The target was a BON domain-containing protein from Pseudomonadota.

Target sequence: MCRPSLGVVGLSNDITIKPRPNTSEIRDNILVALDRARFDPASITVTAQGGKVNLTGSVESWYEREEASAAAWAAPGTTSVNNKITVA

Starting minibinder sequence: SEEEEAADVKLTEEEAAEIFEEVVDEKHPELKGPDGKGLRVRVEPDEDYPLQITVTLPEGVSPAEMAPAISDARAALAAAGAPDEAVGFSAD

This is the structural model for those sequences.
Amino acid sequence: MCRPSLGVVGLSNDITIKPRPNTSEIRDNILVALDRARFDPASITVTAQGGKVNLTGSVESWYEREEASAAAWAAPGTTSVNNKITVA
Amino acid sequence: SEEEEAADVKLTEEEAAEIFEEVVDEKHPELKGPDGKGLRVRVEPDEDYPLQITVTLPEGVSPAEMAPAISDARAALAAAGAPDEAVGFSAD
């Protein structure tokens, strides 16, 4: 172990690329992204199993439905998105 | 009730794959990786969709890049006869 002290390699100390299927981490990241995009968190239900994300609920437009899909794909670890959100 | 070719889908699996690949070639070449030849597209029916589009992404391409490509592909697929509810997307 001659140089583990080089944790100085930037300040990405809390942000790592994780190829792991952490269901609650994926779900929470998606919920945060949806909240920032004006979605009421009660309007959309997000579940994740491994990398498979399921979106259900109701939005006001097709644009919002696609934004929810984009938020789900952006979450680290997502490998598929099943978008069952309806447009009210 | 899942006879896809007769119900709501007027598009074959091969045609859906070609449409997705064309959208990527024209608008989303980043999905093909640094060499421009790493993308593989397979379309098969599954339990959720008569047209499940499964994309093998090249090394170095994030699944997050799928979202903008999917958005453009849905428009092209719908115009060709595959409504949104008939098409799923997966990255492996």

All structures and outcomes described here reflect computational predictions of the interface, not laboratory measurements.

Ser71Gly with Asp84Gln seemed to diminish predicted affinity relative to the starting design, which remained the incumbent. Binder Ser71, in helix 3, had only grazed target Glu66, and loop residue Asp84 had placed a like charge near that glutamate. Removing this charge might have been expected to help, but the variant could not be placed reliably on the target, and the contacts did not explain the decline.

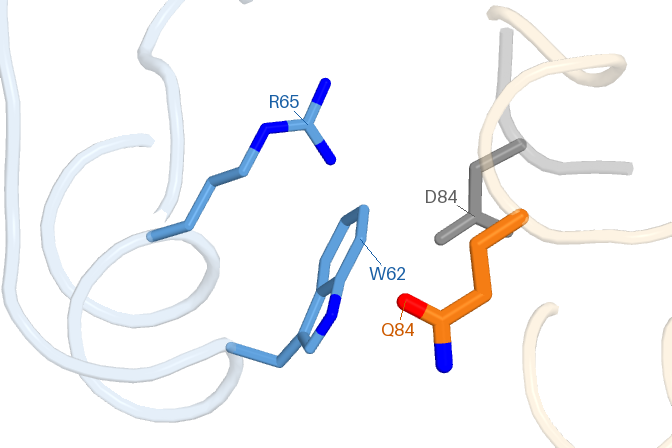
Asp84Gln near target Trp62 and Arg65, with the old side chain in gray, the new one in orange and target residues in blue. Only one of the repeated predictions is pictured each time, with dashes for its possible hydrogen bonds; a bond that most other predictions lack is treated as absent in the text.

For the Met66Leu/Phe89Asn variant, predicted affinity was far lower than for the incumbent. Binder Met66, in helix 3, had rested against target Trp73, while Phe89, in strand 3, had lightly contacted target Trp73, Ser80 and Val81. No dependable binding mode emerged, possibly because a small polar amide suited these largely nonpolar surroundings poorly.

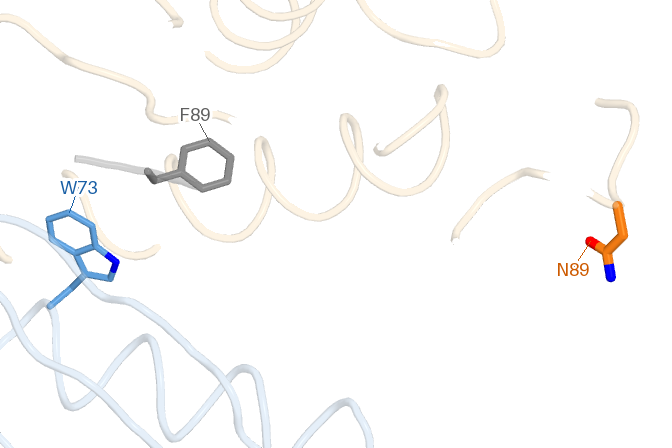
Phe89Asn beside target Trp73, with the variant superimposed on the earlier design's pose.

Judged against the incumbent, Gln52Arg with Ile70Ala conferred greatly improved predicted binding, and both mutations were carried forward. In binder strand 2, Gln52 had made no persistent contact, whereas arginine hydrogen-bonded to target Asn82 despite lying near the positive target Lys52. In helix 3, alanine gave up the packing of Ile70 against target Trp73.

Elsewhere, binder Glu47 and Asp48 gained salt bridges to target Lys52, and binder Asp84 no longer crowded target Glu66. Binder Tyr49 lost its hydrogen bond to target Asn82, and binder Arg74 its salt bridge to Glu66. These scattered changes suggested that the interface had resettled, although neither mutation could be credited alone.

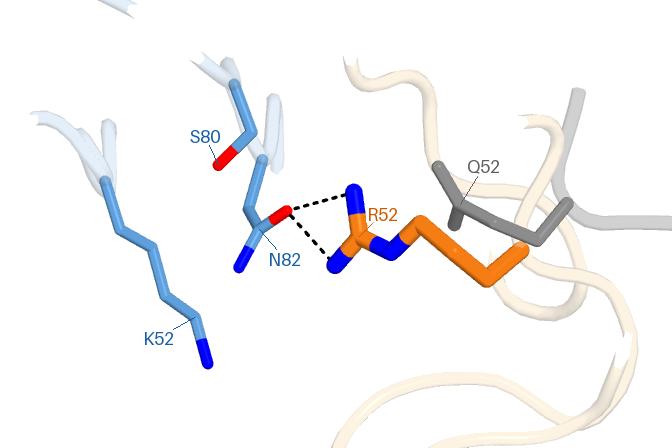
Gln52Arg with target Lys52, Ser80 and Asn82.

The affinity of the Ala67Leu/Ala91Asp variant was estimated to be far below that of the new incumbent. Binder Ala67, in helix 3, had fitted against target Ala70 and Trp73. Binder Ala91, in strand 3, had also touched Trp73 while its backbone hydrogen-bonded to that of target Thr79. The complex became uncertain, plausibly through crowding by leucine or a charge placed beside the indole ring.

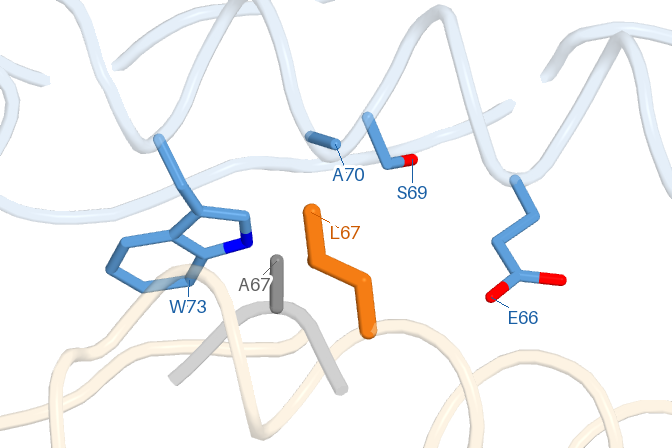
Ala67Leu with target Glu66, Ser69, Ala70 and Trp73.

The Asp84Glu/Ser90Tyr variant was predicted to bind much more weakly. In the incumbent, binder Asp84 formed a salt bridge with target Arg65, and Ser90, in strand 3, lay against target Ser80. The variant had no well-defined placement. Since glutamate preserved the charge, the bulk of tyrosine was the likelier cause, although it was not tested separately.

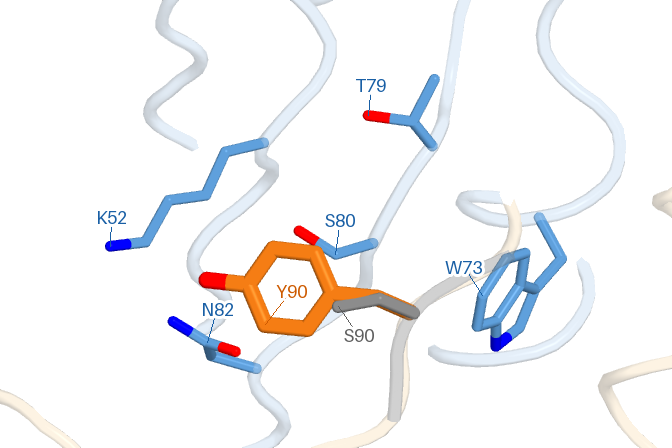
Ser90Tyr, superimposed on the earlier design's pose, with target Lys52, Trp73, Thr79, Ser80 and Asn82.

When Asp84Gln and Ala91Leu were introduced into the incumbent, modelled binding was greatly weakened. Binder residue 84 exchanged its salt bridge to target Arg65 for a marginal contact with target Glu66. Leu91 kept the contacts of alanine and added packing against target Thr79. Binder Tyr49 gained a hydrogen bond to the backbone of target Asn83, and binder Arg74 paired with Glu66 again. However, binder Glu47 and Asp48 lost their bridges to target Lys52, and binder Pro63 its packing against target Trp73.

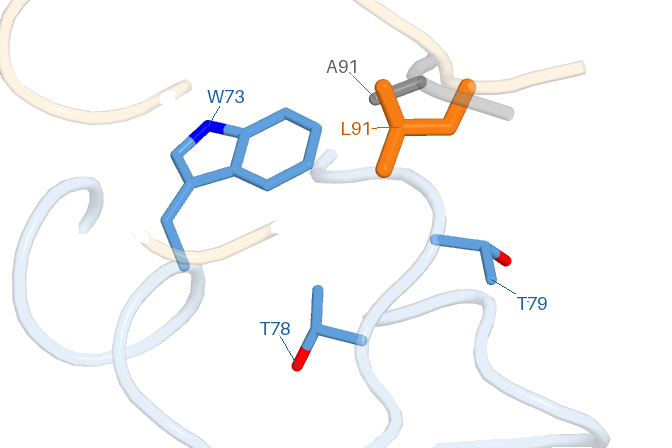
Ala91Leu with target Trp73, Thr78 and Thr79.

Glu2Lys with Ala91Leu appeared to reduce predicted affinity. Binder residue 2, in helix 1, had no lasting target contact in either form, and Leu91 still engaged target Trp73 and the Thr79 backbone. Binder Ala64 and Phe89 gained packing against target Ala74 and Trp73, respectively. Binder Pro63 again left Trp73, however, while Glu47 lost its bridge to target Lys52 and Asp48 its hydrogen bond to target Asn82. The recurring losses suggested that leucine displaced the binder.

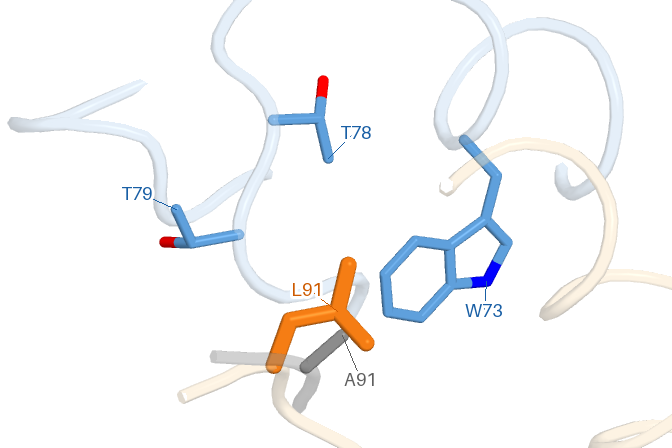
Ala91Leu in the variant also carrying Glu2Lys, with target Trp73, Thr78 and Thr79.

For the Tyr49Gln/Ser71His variant, computed affinity was far lower than for the incumbent. Binder loop residue 49 traded aromatic packing against target Asn82 for a hydrogen bond. His71 kept the hydrogen bond that serine now made to target Glu66 and added packing, and binder Ala64 met target Ala74. These gains may have been outweighed in the loop, where Glu47 and Asp48 lost their bridges to target Lys52 and Asp48 its bond to Asn82.

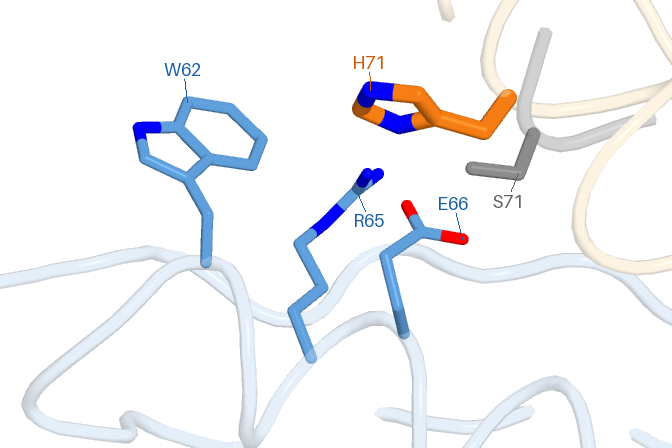
Ser71His with target Trp62, Arg65 and Glu66.

Relative to the incumbent, Pro63Arg with Phe89Trp conferred sharply diminished predicted binding. Binder Pro63, in helix 3, had leaned on target Trp73, and the Phe89 backbone had paired with that of target Val81. No reliable complex was obtained. Both replacements were larger, and either might have disturbed the fit of helix and strand around Trp73.

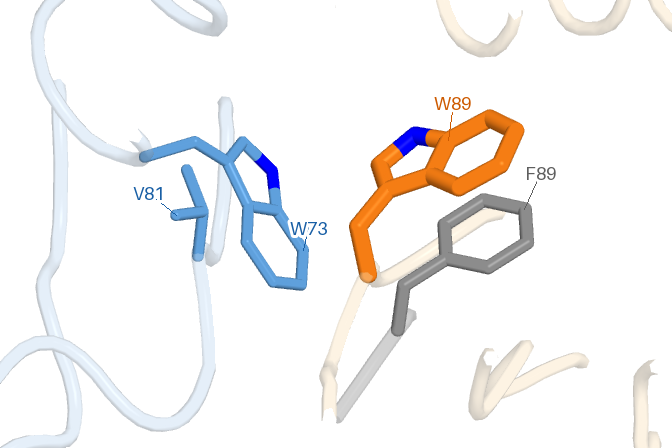
Phe89Trp with target Trp73 and Val81.

The affinity of the Ala67Arg/Arg74Lys variant was estimated to be much lower than the incumbent's. In binder helix 3, Ala67 had nestled against target Ala70 and Trp73, and Arg74 had sat near the like charge of target Arg65, a conflict that lysine would not remove. As with leucine at position 67, the binding mode became uncertain, consistent with little room at that site.

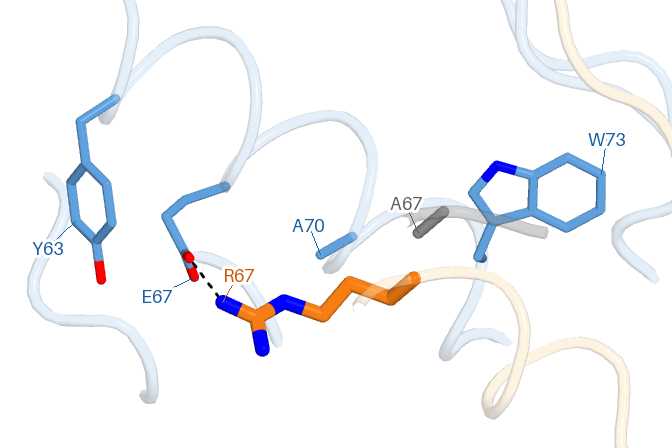
Ala67Arg with target Tyr63, Glu67, Ala70 and Trp73.

The Tyr49Phe/Ala91Asp variant was expected to bind far less well. Binder Tyr49 had packed against target Asn82, and Ala91 had engaged target Trp73 and the Thr79 backbone, but the variant could not be positioned with confidence. Phenylalanine preserved the ring, so suspicion fell on aspartate, which is costly to bury and generally poor in strands.

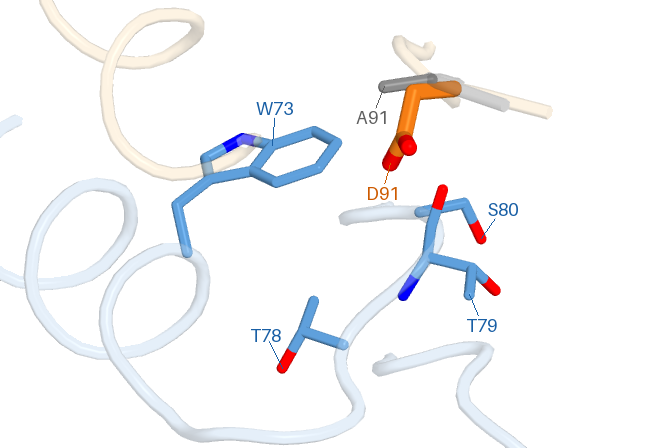
Ala91Asp with target Trp73, Thr78, Thr79 and Ser80.

When Arg52Gln and Pro63Ala were introduced, predicted binding was severely weakened. Binder Ala63 still contacted target Trp73, but the restored Gln52 did not keep arginine's hydrogen bond to target Asn82. Binder Asp48 also lost its bond to Asn82, and both it and Glu47 lost their bridges to target Lys52. This suggested that Arg52 helped to organize the surrounding polar network.

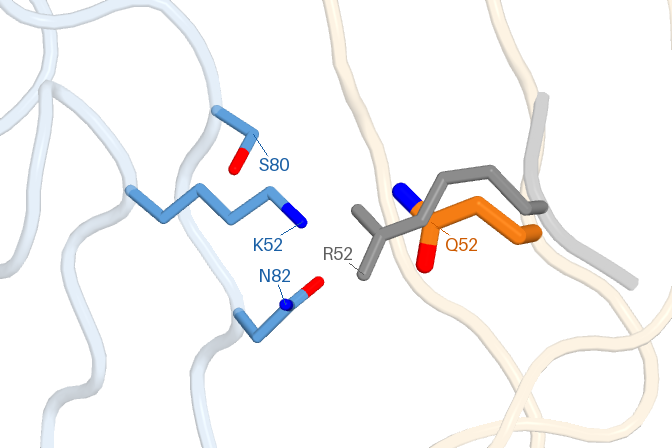
Arg52Gln with target Lys52, Ser80 and Asn82.

Phe89Tyr with Ala91Val seemed to enhance predicted affinity, and this variant became the incumbent. Both strand 3 residues retained their backbone hydrogen bonds, to target Val81 and Thr79 respectively. Tyr89 added packing against target Trp73, and Val91 contacted Thr79 as well as Trp73. Binder Arg74 also settled against target Trp62 and bridged to target Glu66. Compact, strand-favoring valine may have filled space that accommodated leucine poorly, although its effect was not separated from that of tyrosine.

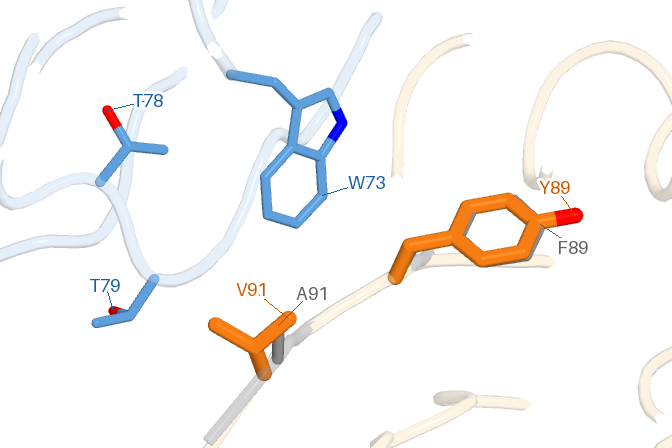
Ala91Val and Phe89Tyr with target Trp73, Thr78 and Thr79.

For the Glu47Asp/Arg74His variant, modelled affinity was lower than for the new incumbent. Binder loop residue Glu47 by then only brushed target Lys52, and the shorter aspartate made no stable contact. His74 lost both the packing against target Trp62 and the salt bridge to target Glu66, probably because histidine lacked the reach and dependable charge of arginine.

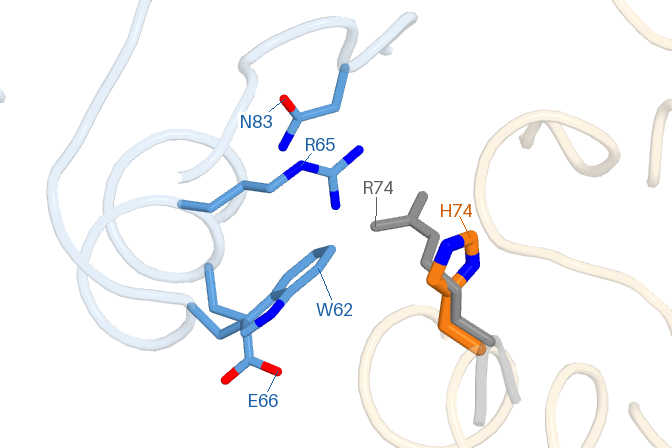
Arg74His with target Trp62, Arg65, Glu66 and Asn83.

Judged against the incumbent, Ser71Gly with Asp84Gln conferred improved predicted binding, and both mutations were retained. Binder residue 71 remained in marginal contact with target Glu66. Gln84 kept aspartate's packing against target Trp62 and replaced its salt bridge to target Arg65 with a hydrogen bond. These contacts did not readily explain the gain. The same pair had been unfavorable in the starting design, so its effect evidently depended on the intervening mutations.

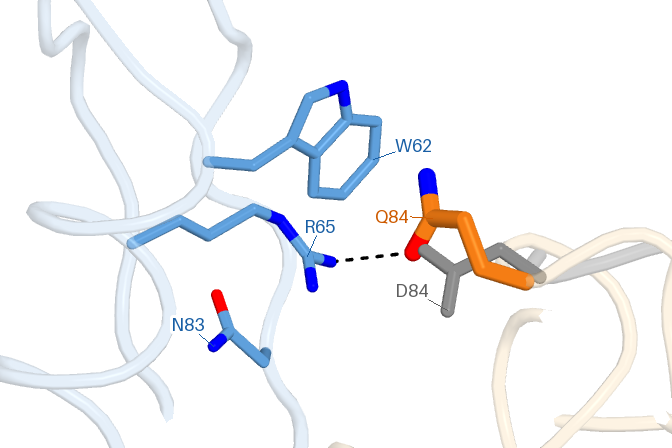
Asp84Gln with target Trp62, Arg65 and Asn83.

The affinity of the Arg74Glu/Val91Ala variant was estimated to be far lower than that of this incumbent. Binder Glu74 formed a salt bridge with target Arg65 in place of arginine's contacts with target Trp62 and Glu66. Ala91 kept its backbone bond and its contact with target Trp73 but no longer packed against target Thr79, and binder Asp48 lost its bond to target Asn82. The new charge pair apparently could not compensate.

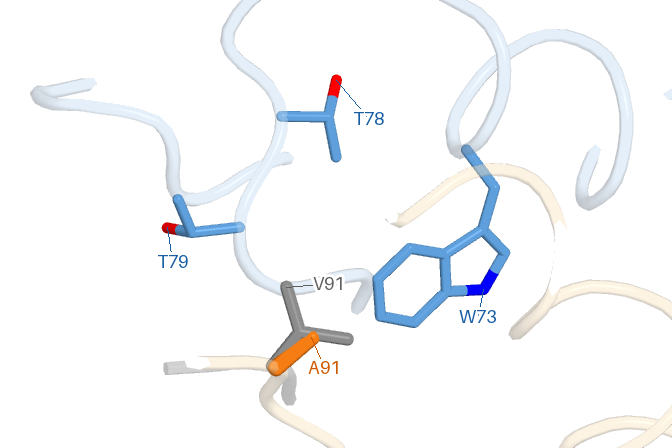
Val91Ala with target Trp73, Thr78 and Thr79.

The Ser62Phe/Tyr89Phe variant was predicted to bind much more weakly than the incumbent. Binder loop residue 62 made no consistent contact before or after. Phe89 only skimmed target Trp73, Ser80 and Val81, lacking tyrosine's packing and backbone pairing. Binder Asp48 gained a salt bridge to target Lys84, and Tyr49 a bond to the target Asn83 backbone, but binder Arg74 left target Trp62 and Gln84 lost its bond to target Arg65. The tyrosine hydroxyl may have helped to seat the strand, although an indirect effect of Phe62 remained possible.

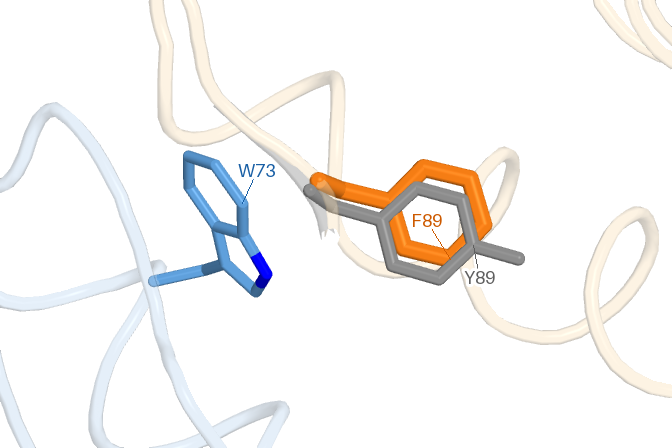
Tyr89Phe beside target Trp73.

The best design overall carried Gln52Arg, Ile70Ala, Ser71Gly, Asp84Gln, Phe89Tyr and Ala91Val. Its interface was modelled with confidence, and it was predicted to bind far better than the starting design.

Final sequence: SEEEEAADVKLTEEEAAEIFEEVVDEKHPELKGPDGKGLRVRVEPDEDYPLRITVTLPEGVSPAEMAPAAGDARAALAAAGAPQEAVGYSVD

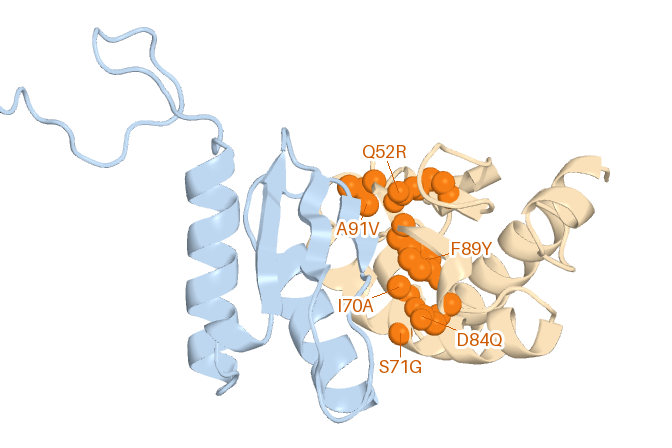
The final complex, with the target in pale blue, the binder in pale orange and side chains that differ from the start as orange spheres.

The predictions favored a binder that surrounded target Trp73 with closely fitting, largely nonpolar side chains. Binder Pro63, Met66 and a small Ala67 approached from helix 3, with Ala64 against target Ala74. From strand 3, aromatic Tyr89 and compact Val91 met the same tryptophan while pairing with the backbone of target Val81 and Thr79, and a small Ser90 lay against target Ser80.

Around this core, the predictions favored a long arginine at binder position 52, which joined Asp48 and Tyr49 in engaging target Asn82. They also favored arginine at binder position 74 for target Trp62 and Glu66. Once the other mutations were present, a neutral Gln84 facing target Trp62 and Arg65 was preferred, in combination with Gly71.

Disfavored variants placed bulky residues at binder positions 67 or 90, aspartate or leucine at 91, or asparagine or tryptophan at 89, or they removed Arg52, Arg74 or Tyr89. Because mutations were always made in pairs, these preferences at individual positions remained inferences.